# Design review: a nanobody against an acyl carrier protein

The target was an acyl carrier protein from Chitinophaga sp., or possibly one domain of it. The site spanned several helices and neighbouring loops, with hydrophobic side chains lying beside acidic ones.

Target sequence: MSDINTFRKNFVGIFPKEPANLTNDTIFRSIPEWDSMAALALIAMLDDEYKIEVEIEELKQANTINELYSFVQSKS

Starting nanobody sequence: QVQLQESGGGLVQAGGSLRLSCAASGGTSSIKAVGWFRQAPGKEREFVAASKWSGGSTYYADSVRGRFTISRDNAKNTVYLEMNSLKPEDTAVYYCAAVVGRPLYILYPSRVDFWGQGTQVTVSS

Computed backbone of the complex, before any changes:
């Protein structure tokens, strides 16, 4: 069963240096690890782990892990 | 041990096309993703394109999207980069890369497990 704790672990793993102290309510685009490669890595993670294809524009609506998880659930 | 050998580089005029090849040999059954990076003089090695080793998913840097195409020939253990509409800013040494860990690691030079020796691409104006 996929749950938000598993989702958060998969999200954190998209970074070459995993960010510390990330919560489900953190505004993830504002963390120092976030850059243009992180956006591409997130798309790749969603494809690999959750089998969904998304465009960068579709992801703009989600700013937190909670919102991103809800978005992913809506696509399944 | 995986070994990667690039070929197909050269000099081309702006607007032209080139096709790079990368032949993989050794323990290739462990590879999860392959890709291309490039490095211009005085710059850091940057991601260009990647493909999952099994399956069709491909990823491109914004600067090459729509102009470059990555593909793979399973029978030959070979990955290709078709480069069209080349610009002087595409001038760089191009490196083939492979990862055996998670496929998304191909996006980061620090996570790449195997590198080729590189092939020079020079685009004249």
């Amino acid at each position: 069963m996929s749950d938000i704790n598993t989702f958060r672990k998969n999200f954190v793993g998209i970074f070459p240096k995993e960010p510390a102290n990330l919560t489900n309510d953190t505004i993830f685009r504002s963390i120092p690890e976030w850059d243009s490669m992180a956006a591409l890595a997130l798309i790749a993670m969603l494809d690999d782990e959750y089998k969904i294809e998304v465009e960068i524009e579709e992801l703009k609506q989600a700013n937190t892990i909670n919102e991103l998880y809800s978005f992913v659930q809506s696509k399944s | 041990q995986v070994q990667l050998q690039e070929s197909g580089g050269g000099l081309v005029q702006a607007g032209g096309s080139l096709r790079l090849s990368c032949a993989a040999s050794g323990g290739t059954s462990s590879i999860k993703a392959v890709g291309w990076f490039r490095q211009a003089p005085g710059k850091e090695r940057e991601f260009v394109a990647a493909s999952k080793w099994s399956g069709g998913s491909t990823y491109y840097a914004d600067s090459v999207r729509g102009r470059f195409t990555i593909s793979r020939d399973n029978a030959k253990n070979t990955v290709y980069l078709e480069m069209n509409s080349l610009k002087p800013e595409d001038t760089a040494v191009y490196y083939c890369a492979a990862v055996v860990g998670r496929p998304l690691y191909i996006l980061y030079p620090s996570r790449v497990d195997f590198w080729g020796q590189g092939t020079q691409v020079t685009v004249s104006s």

Residues are numbered sequentially along each chain, not by an antibody scheme. All structures and binding changes were computed, and none was confirmed by measurement.

The 125-residue nanobody initially met the target through CDR2, CDR3 and framework residue Phe47. Each candidate was compared with the template, meaning the best design up to that point.

## 1. Positions 107 and 108

Two CDR3 swaps came together, leucine 107 to valine and tyrosine 108 to leucine, and the modelled interface deteriorated sharply. Leu107 had rested on target Met37, Leu40 and Ala41, while Tyr108 touched target Pro16 and Ala41 and hydrogen-bonded to the Ile14 backbone. The candidate could not be placed reliably, and the two effects could not be separated.

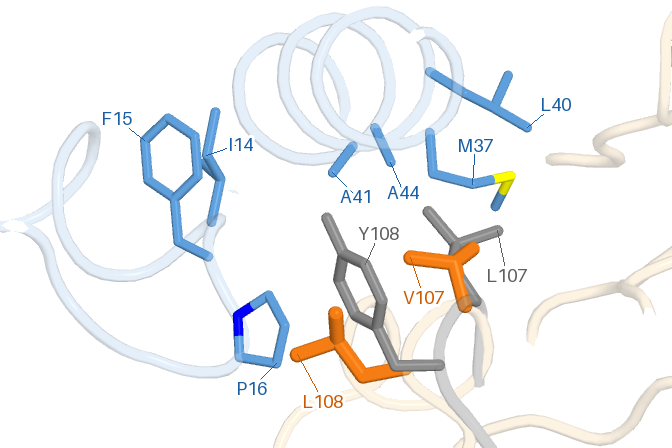
Leucine 107 to valine and tyrosine 108 to leucine, overlaid on the earlier pose near target Pro16, Met37 and Leu40, with old side chains gray, new ones orange and target residues blue. The close-ups each come from a single predicted structure, whose polar contacts are dashed; some don't hold up in repeat predictions, and the text doesn't count them.

## 2. Position 107

Changing leucine 107 to arginine was computed to be highly unfavorable. No dependable pose emerged, plausibly because the hydrophobic patch of target Met37, Leu40 and Ala41 offered no partner for a charge.

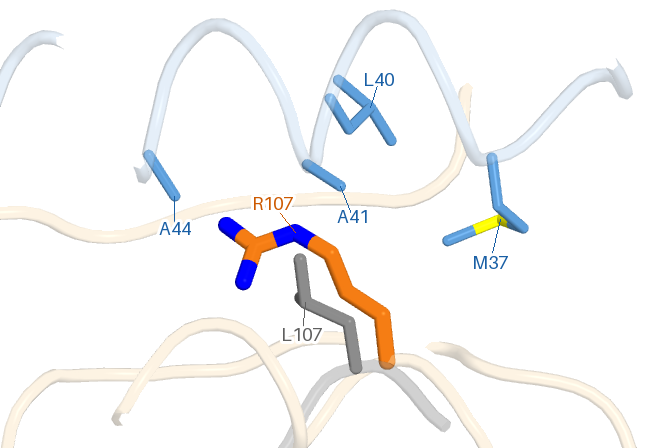
Leucine 107 to arginine, with target Met37, Leu40 and Ala41.

## 3. Position 57

With serine 57 to arginine in CDR2, predicted binding was stronger. Serine had hydrogen-bonded to target Asp47. Arginine instead reached a target loop, forming a salt bridge with Glu55 and a hydrogen bond to the Val54 backbone. Its length and charge apparently suited this acidic edge, and the candidate became the template.

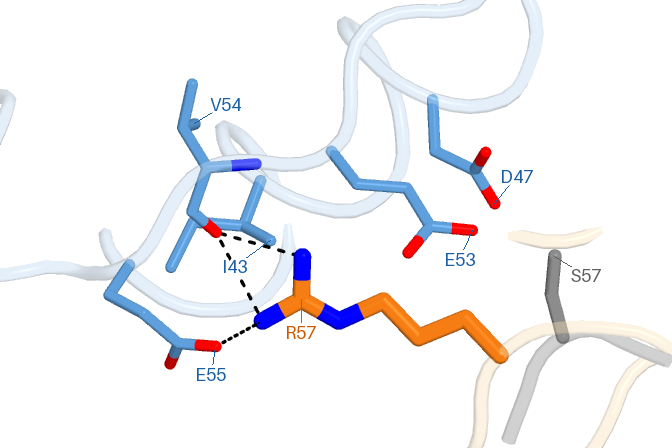
Serine 57 to arginine, with target Asp47, Val54 and Glu55.

## 4. Position 110

Swapping serine 110 to tyrosine in CDR3 gave weaker predicted binding. Serine had only grazed target Pro16, and tyrosine found no stable partner. Binder Leu104 lost target Ile14, and binder Arg111 lost contacts with target Phe15 and Pro16, suggesting that the bulky ring disturbed the loop.

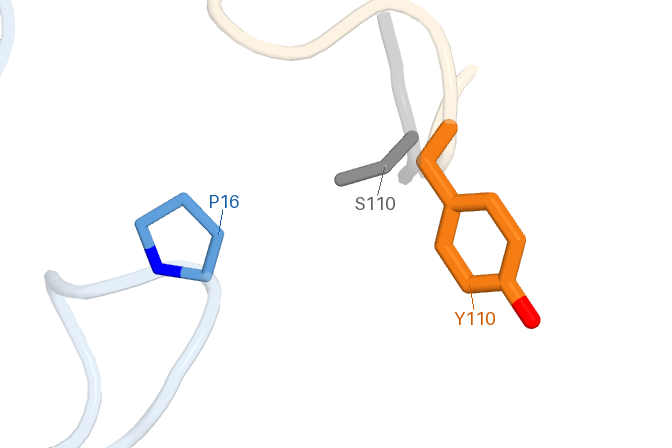
Serine 110 to tyrosine, with target Pro16.

## 5. Position 104

Changing leucine 104 to methionine in CDR3 left predicted binding about level, so the template stayed. Methionine kept leucine's contacts with target Ile14 and Met45, added Ala44, and hydrogen-bonded to Asp48 through its own backbone. Binder Arg111 meanwhile lost target Pro16, perhaps offsetting the gains.

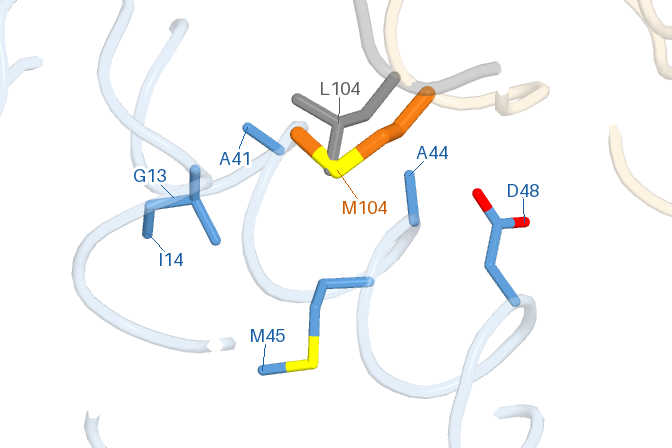
Leucine 104 to methionine, with target Ile14, Ala44, Met45 and Asp48.

## 6. Positions 55 and 57

Glycine 55 to threonine and arginine 57 to leucine, both in CDR2, were together computed to be unfavorable. Position 55 made no lasting contact in either form. Leu57 lay against target Asp47 and Glu53 but gave up the bonds to Val54 and Glu55. That loss was the likelier cause, though neither swap was tested alone.

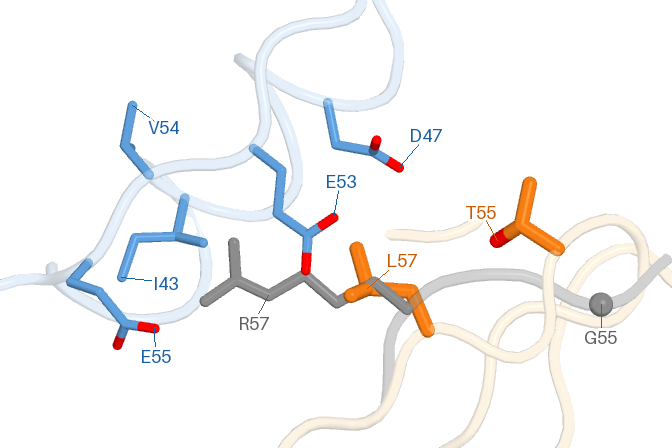
Glycine 55 to threonine and arginine 57 to leucine, with target Asp47, Glu53, Val54 and Glu55.

## 7. Position 107

After leucine 107 to tryptophan, predicted binding was much weaker. The ring touched target Ala41 and Ala44 but lost Met37 and Leu40. Hydrophobicity alone seemed insufficient here, with size and shape also mattering.

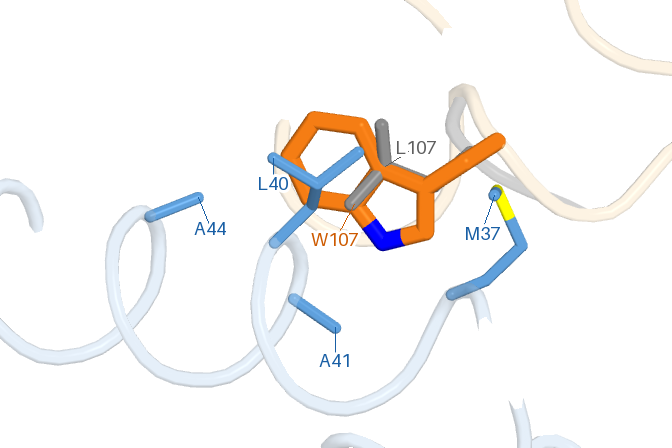
Leucine 107 to tryptophan, with target Met37, Leu40, Ala41 and Ala44.

## 8. Position 111

The swap of arginine 111 to isoleucine in CDR3 made the modelled interface deteriorate greatly. Arginine had hydrogen-bonded to the backbone of target Phe15 and Pro16, which isoleucine's side chain cannot do. Binder Pro103 and Leu104 also lost their packing, while binder Tyr105 settled on target Ala44 and Met45. This wider rearrangement may have mattered more than the missing bonds.

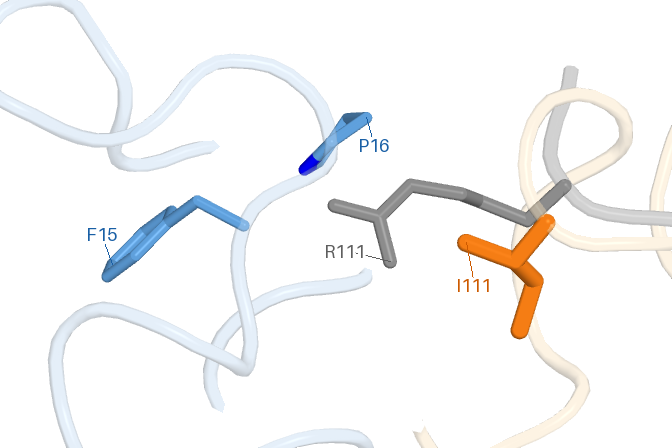
Arginine 111 to isoleucine, with target Phe15 and Pro16.

## 9. Position 104

Changing leucine 104 to glycine made little difference to predicted binding, and the template was kept. Contact with target Ile14 and Met45 gave way to a faint touch on Ala44. Binder Tyr108 shifted to target Asp35, and binder Arg111 bonded to the target's backbone at Ile14 instead of Pro16. Leucine's packing therefore looked replaceable.

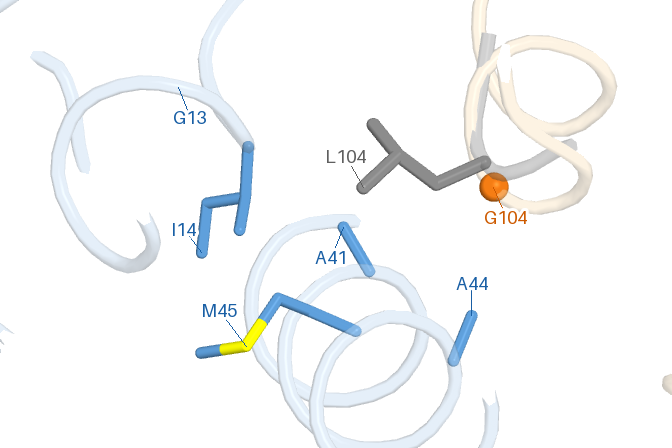
Leucine 104 to glycine, with target Ile14, Ala44 and Met45.

## 10. Position 104

With leucine 104 to glutamate, the modelled interface deteriorated. Glutamate lay on target Ala44 and Met45 but brought its negative charge close to Asp48, and binder Tyr108 and Arg111 each lost a hydrogen bond. Since removing the side chain had been tolerated, repulsion was a reasonable explanation.

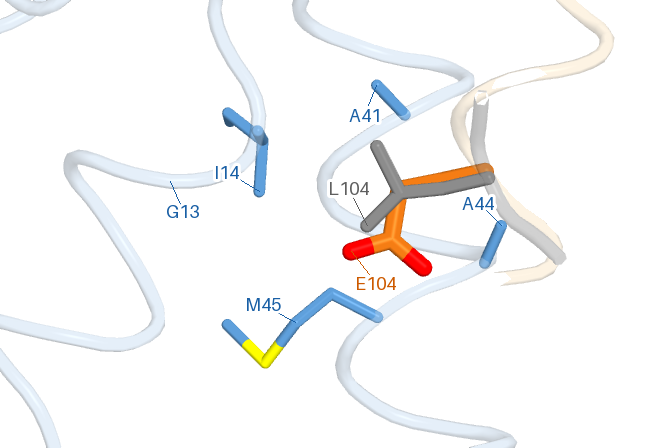
Leucine 104 to glutamate, with target Ile14, Ala44 and Met45.

## 11. Positions 57 and 110

Pairing arginine 57 to histidine with serine 110 to leucine gave far weaker predicted binding. Histidine, shorter and mostly uncharged, touched target Asp47 without reaching Val54 or Glu55. Leu110 lost serine's slight contact with target Pro16. Either swap could have contributed.

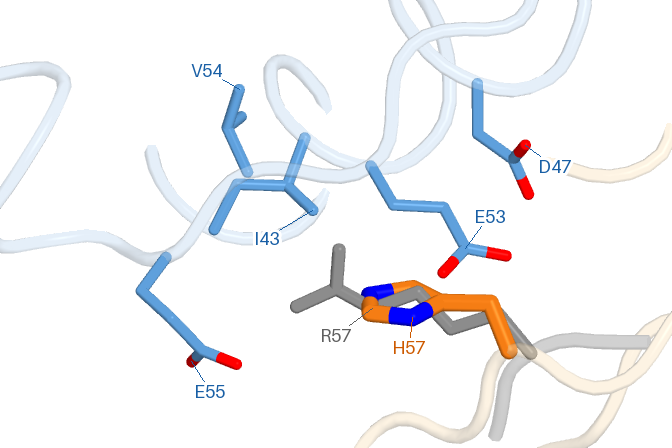
Arginine 57 to histidine, with target Asp47, Val54 and Glu55.

## 12. Position 102

Swapping arginine 102 to tyrosine in CDR3 was computed to be roughly neutral and was not carried forward. Arginine had formed a salt bridge with target Glu49 and a hydrogen bond to the Gly13 backbone. Tyrosine leaned on Glu49 and hydrogen-bonded to it, apparently an even trade.

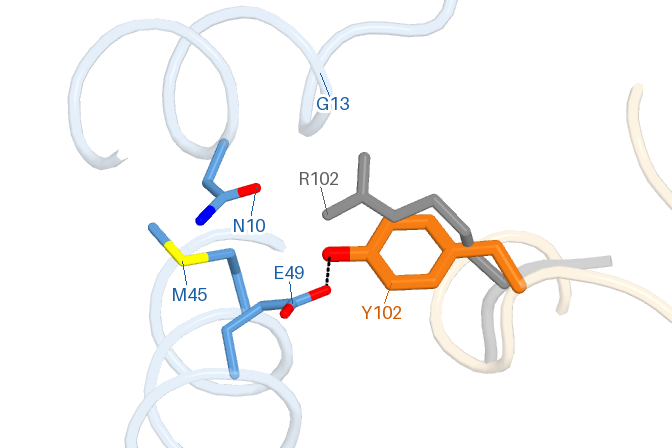
Arginine 102 to tyrosine, with target Gly13 and Glu49.

## 13. Positions 34 and 104

When valine 34 to methionine in CDR1 accompanied leucine 104 to arginine, the modelled interface improved. Neither residue at 34 held a contact with the target. Arg104 gave up target Ile14 but lay along Ala44 and Met45, formed salt bridges with Asp48 and Glu49, and hydrogen-bonded to Asp48 through its backbone. Binder Arg111 lost target Pro16. Charge pairing probably helped, although the arginine was not tested alone. Both swaps entered the template.

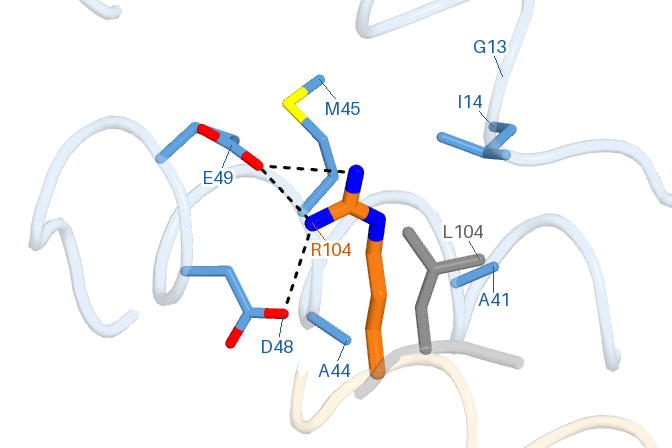
Leucine 104 to arginine, with target Ala44, Met45, Asp48 and Glu49.

## 14. Position 102

Predicted binding barely moved with arginine 102 to glutamate, and arginine was retained. The salt bridge to target Glu49 was replaced by a like charge near Asp48 and Glu49. The contacts did not explain this tolerance.

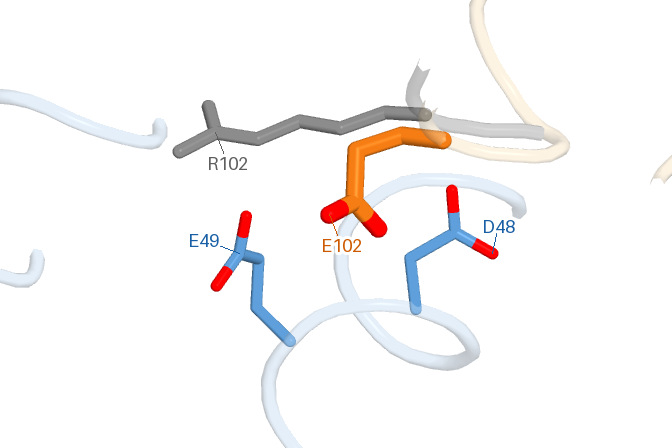
Arginine 102 to glutamate, with target Asp48 and Glu49.

## 15. Position 108

Changing tyrosine 108 to aspartate left the modelled interface about as favorable as before, so the template stood. Tyrosine's hydrogen bond to the target's Ile14 backbone and its packing on Pro16 and Ala41 dwindled to a brush with Pro16. The ring seemed dispensable in this template, hinting that position 107 drove the first candidate's loss.

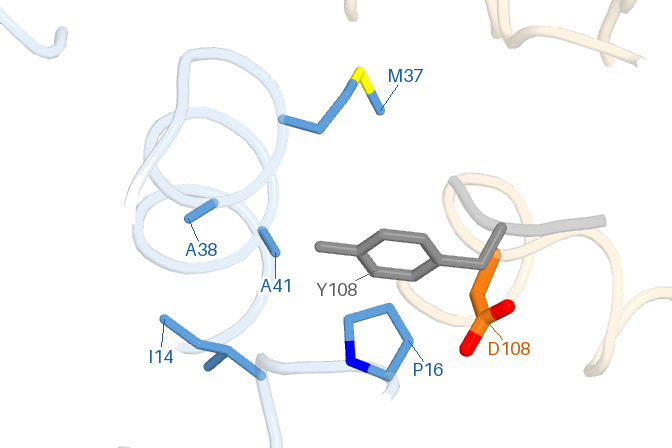
Tyrosine 108 to aspartate, with target Ile14, Pro16 and Ala41.

## 16. Position 103

The swap of proline 103 to lysine in CDR3 was computed to be unfavorable. Proline had sat against target Asp48, which lysine hardly reached despite its opposite charge. Binder Arg104 also lost its packing there, though binder Lys52 gained contact with target Asp47. Close fit appeared to count for more than charge.

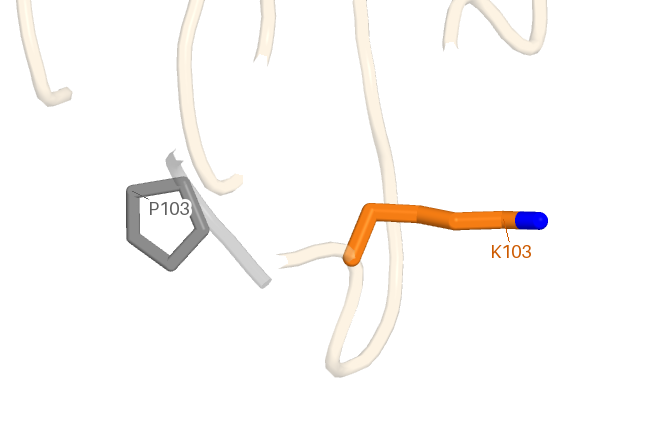
Proline 103 to lysine, with the old binder overlaid on the new pose and no target residue near enough to draw.

## 17. Position 103

With proline 103 to isoleucine, predicted binding was stronger, and the candidate became the template. Isoleucine extended proline's contact with target Asp48 to Asp47. Its backbone NH, which proline lacks, could explain a new hydrogen bond to Asp48. Lysine had that NH too, so the branched side chain probably mattered. Binder Lys52 also gained a salt bridge to target Glu53, while binder Arg104 lost some packing and Tyr108 its hydrogen bond.

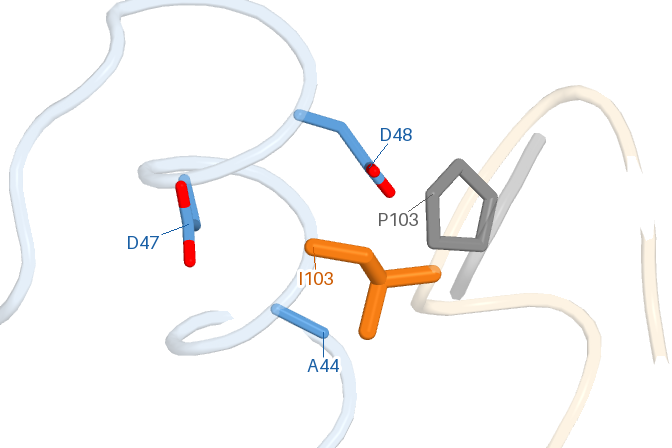
Proline 103 to isoleucine, with target Ala44, Asp47 and Asp48.

## The final design

Candidate 17 was the best overall, with a confidently modelled interface and much stronger predicted binding than the start. It carried valine 34 to methionine, serine 57 to arginine, proline 103 to isoleucine and leucine 104 to arginine.

Final nanobody sequence: QVQLQESGGGLVQAGGSLRLSCAASGGTSSIKAMGWFRQAPGKEREFVAASKWSGGRTYYADSVRGRFTISRDNAKNTVYLEMNSLKPEDTAVYYCAAVVGRIRYILYPSRVDFWGQGTQVTVSS

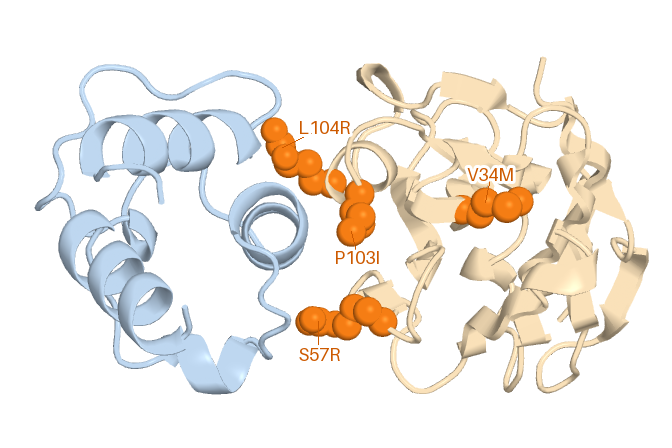
The final complex, with the target pale blue, the binder pale orange and the changed side chains as orange spheres.

## What the target wants

The predictions favored a well-fitted hydrophobic contact bordered by positive charges. Binder Leu107 suited target Met37, Leu40 and Ala41, with binder Phe47 and Tyr59 packing on the same stretch. Along the target's acidic edge, they favored binder Arg57 reaching Glu55, binder Arg104 pairing with Asp48 and Glu49, and binder Ile103 fitting against Asp47 and Asp48. Binder Arg111 was worth keeping, although its backbone partner on the target varied. Binder positions 102 and 108 appeared more forgiving.

On the binder, the predictions argued against a charge or large ring at 107, shorter side chains at 57, an acid at 104, lysine at 103, bulk at 110 and isoleucine at 111. Added positive charge was favored only where it reached an acidic partner.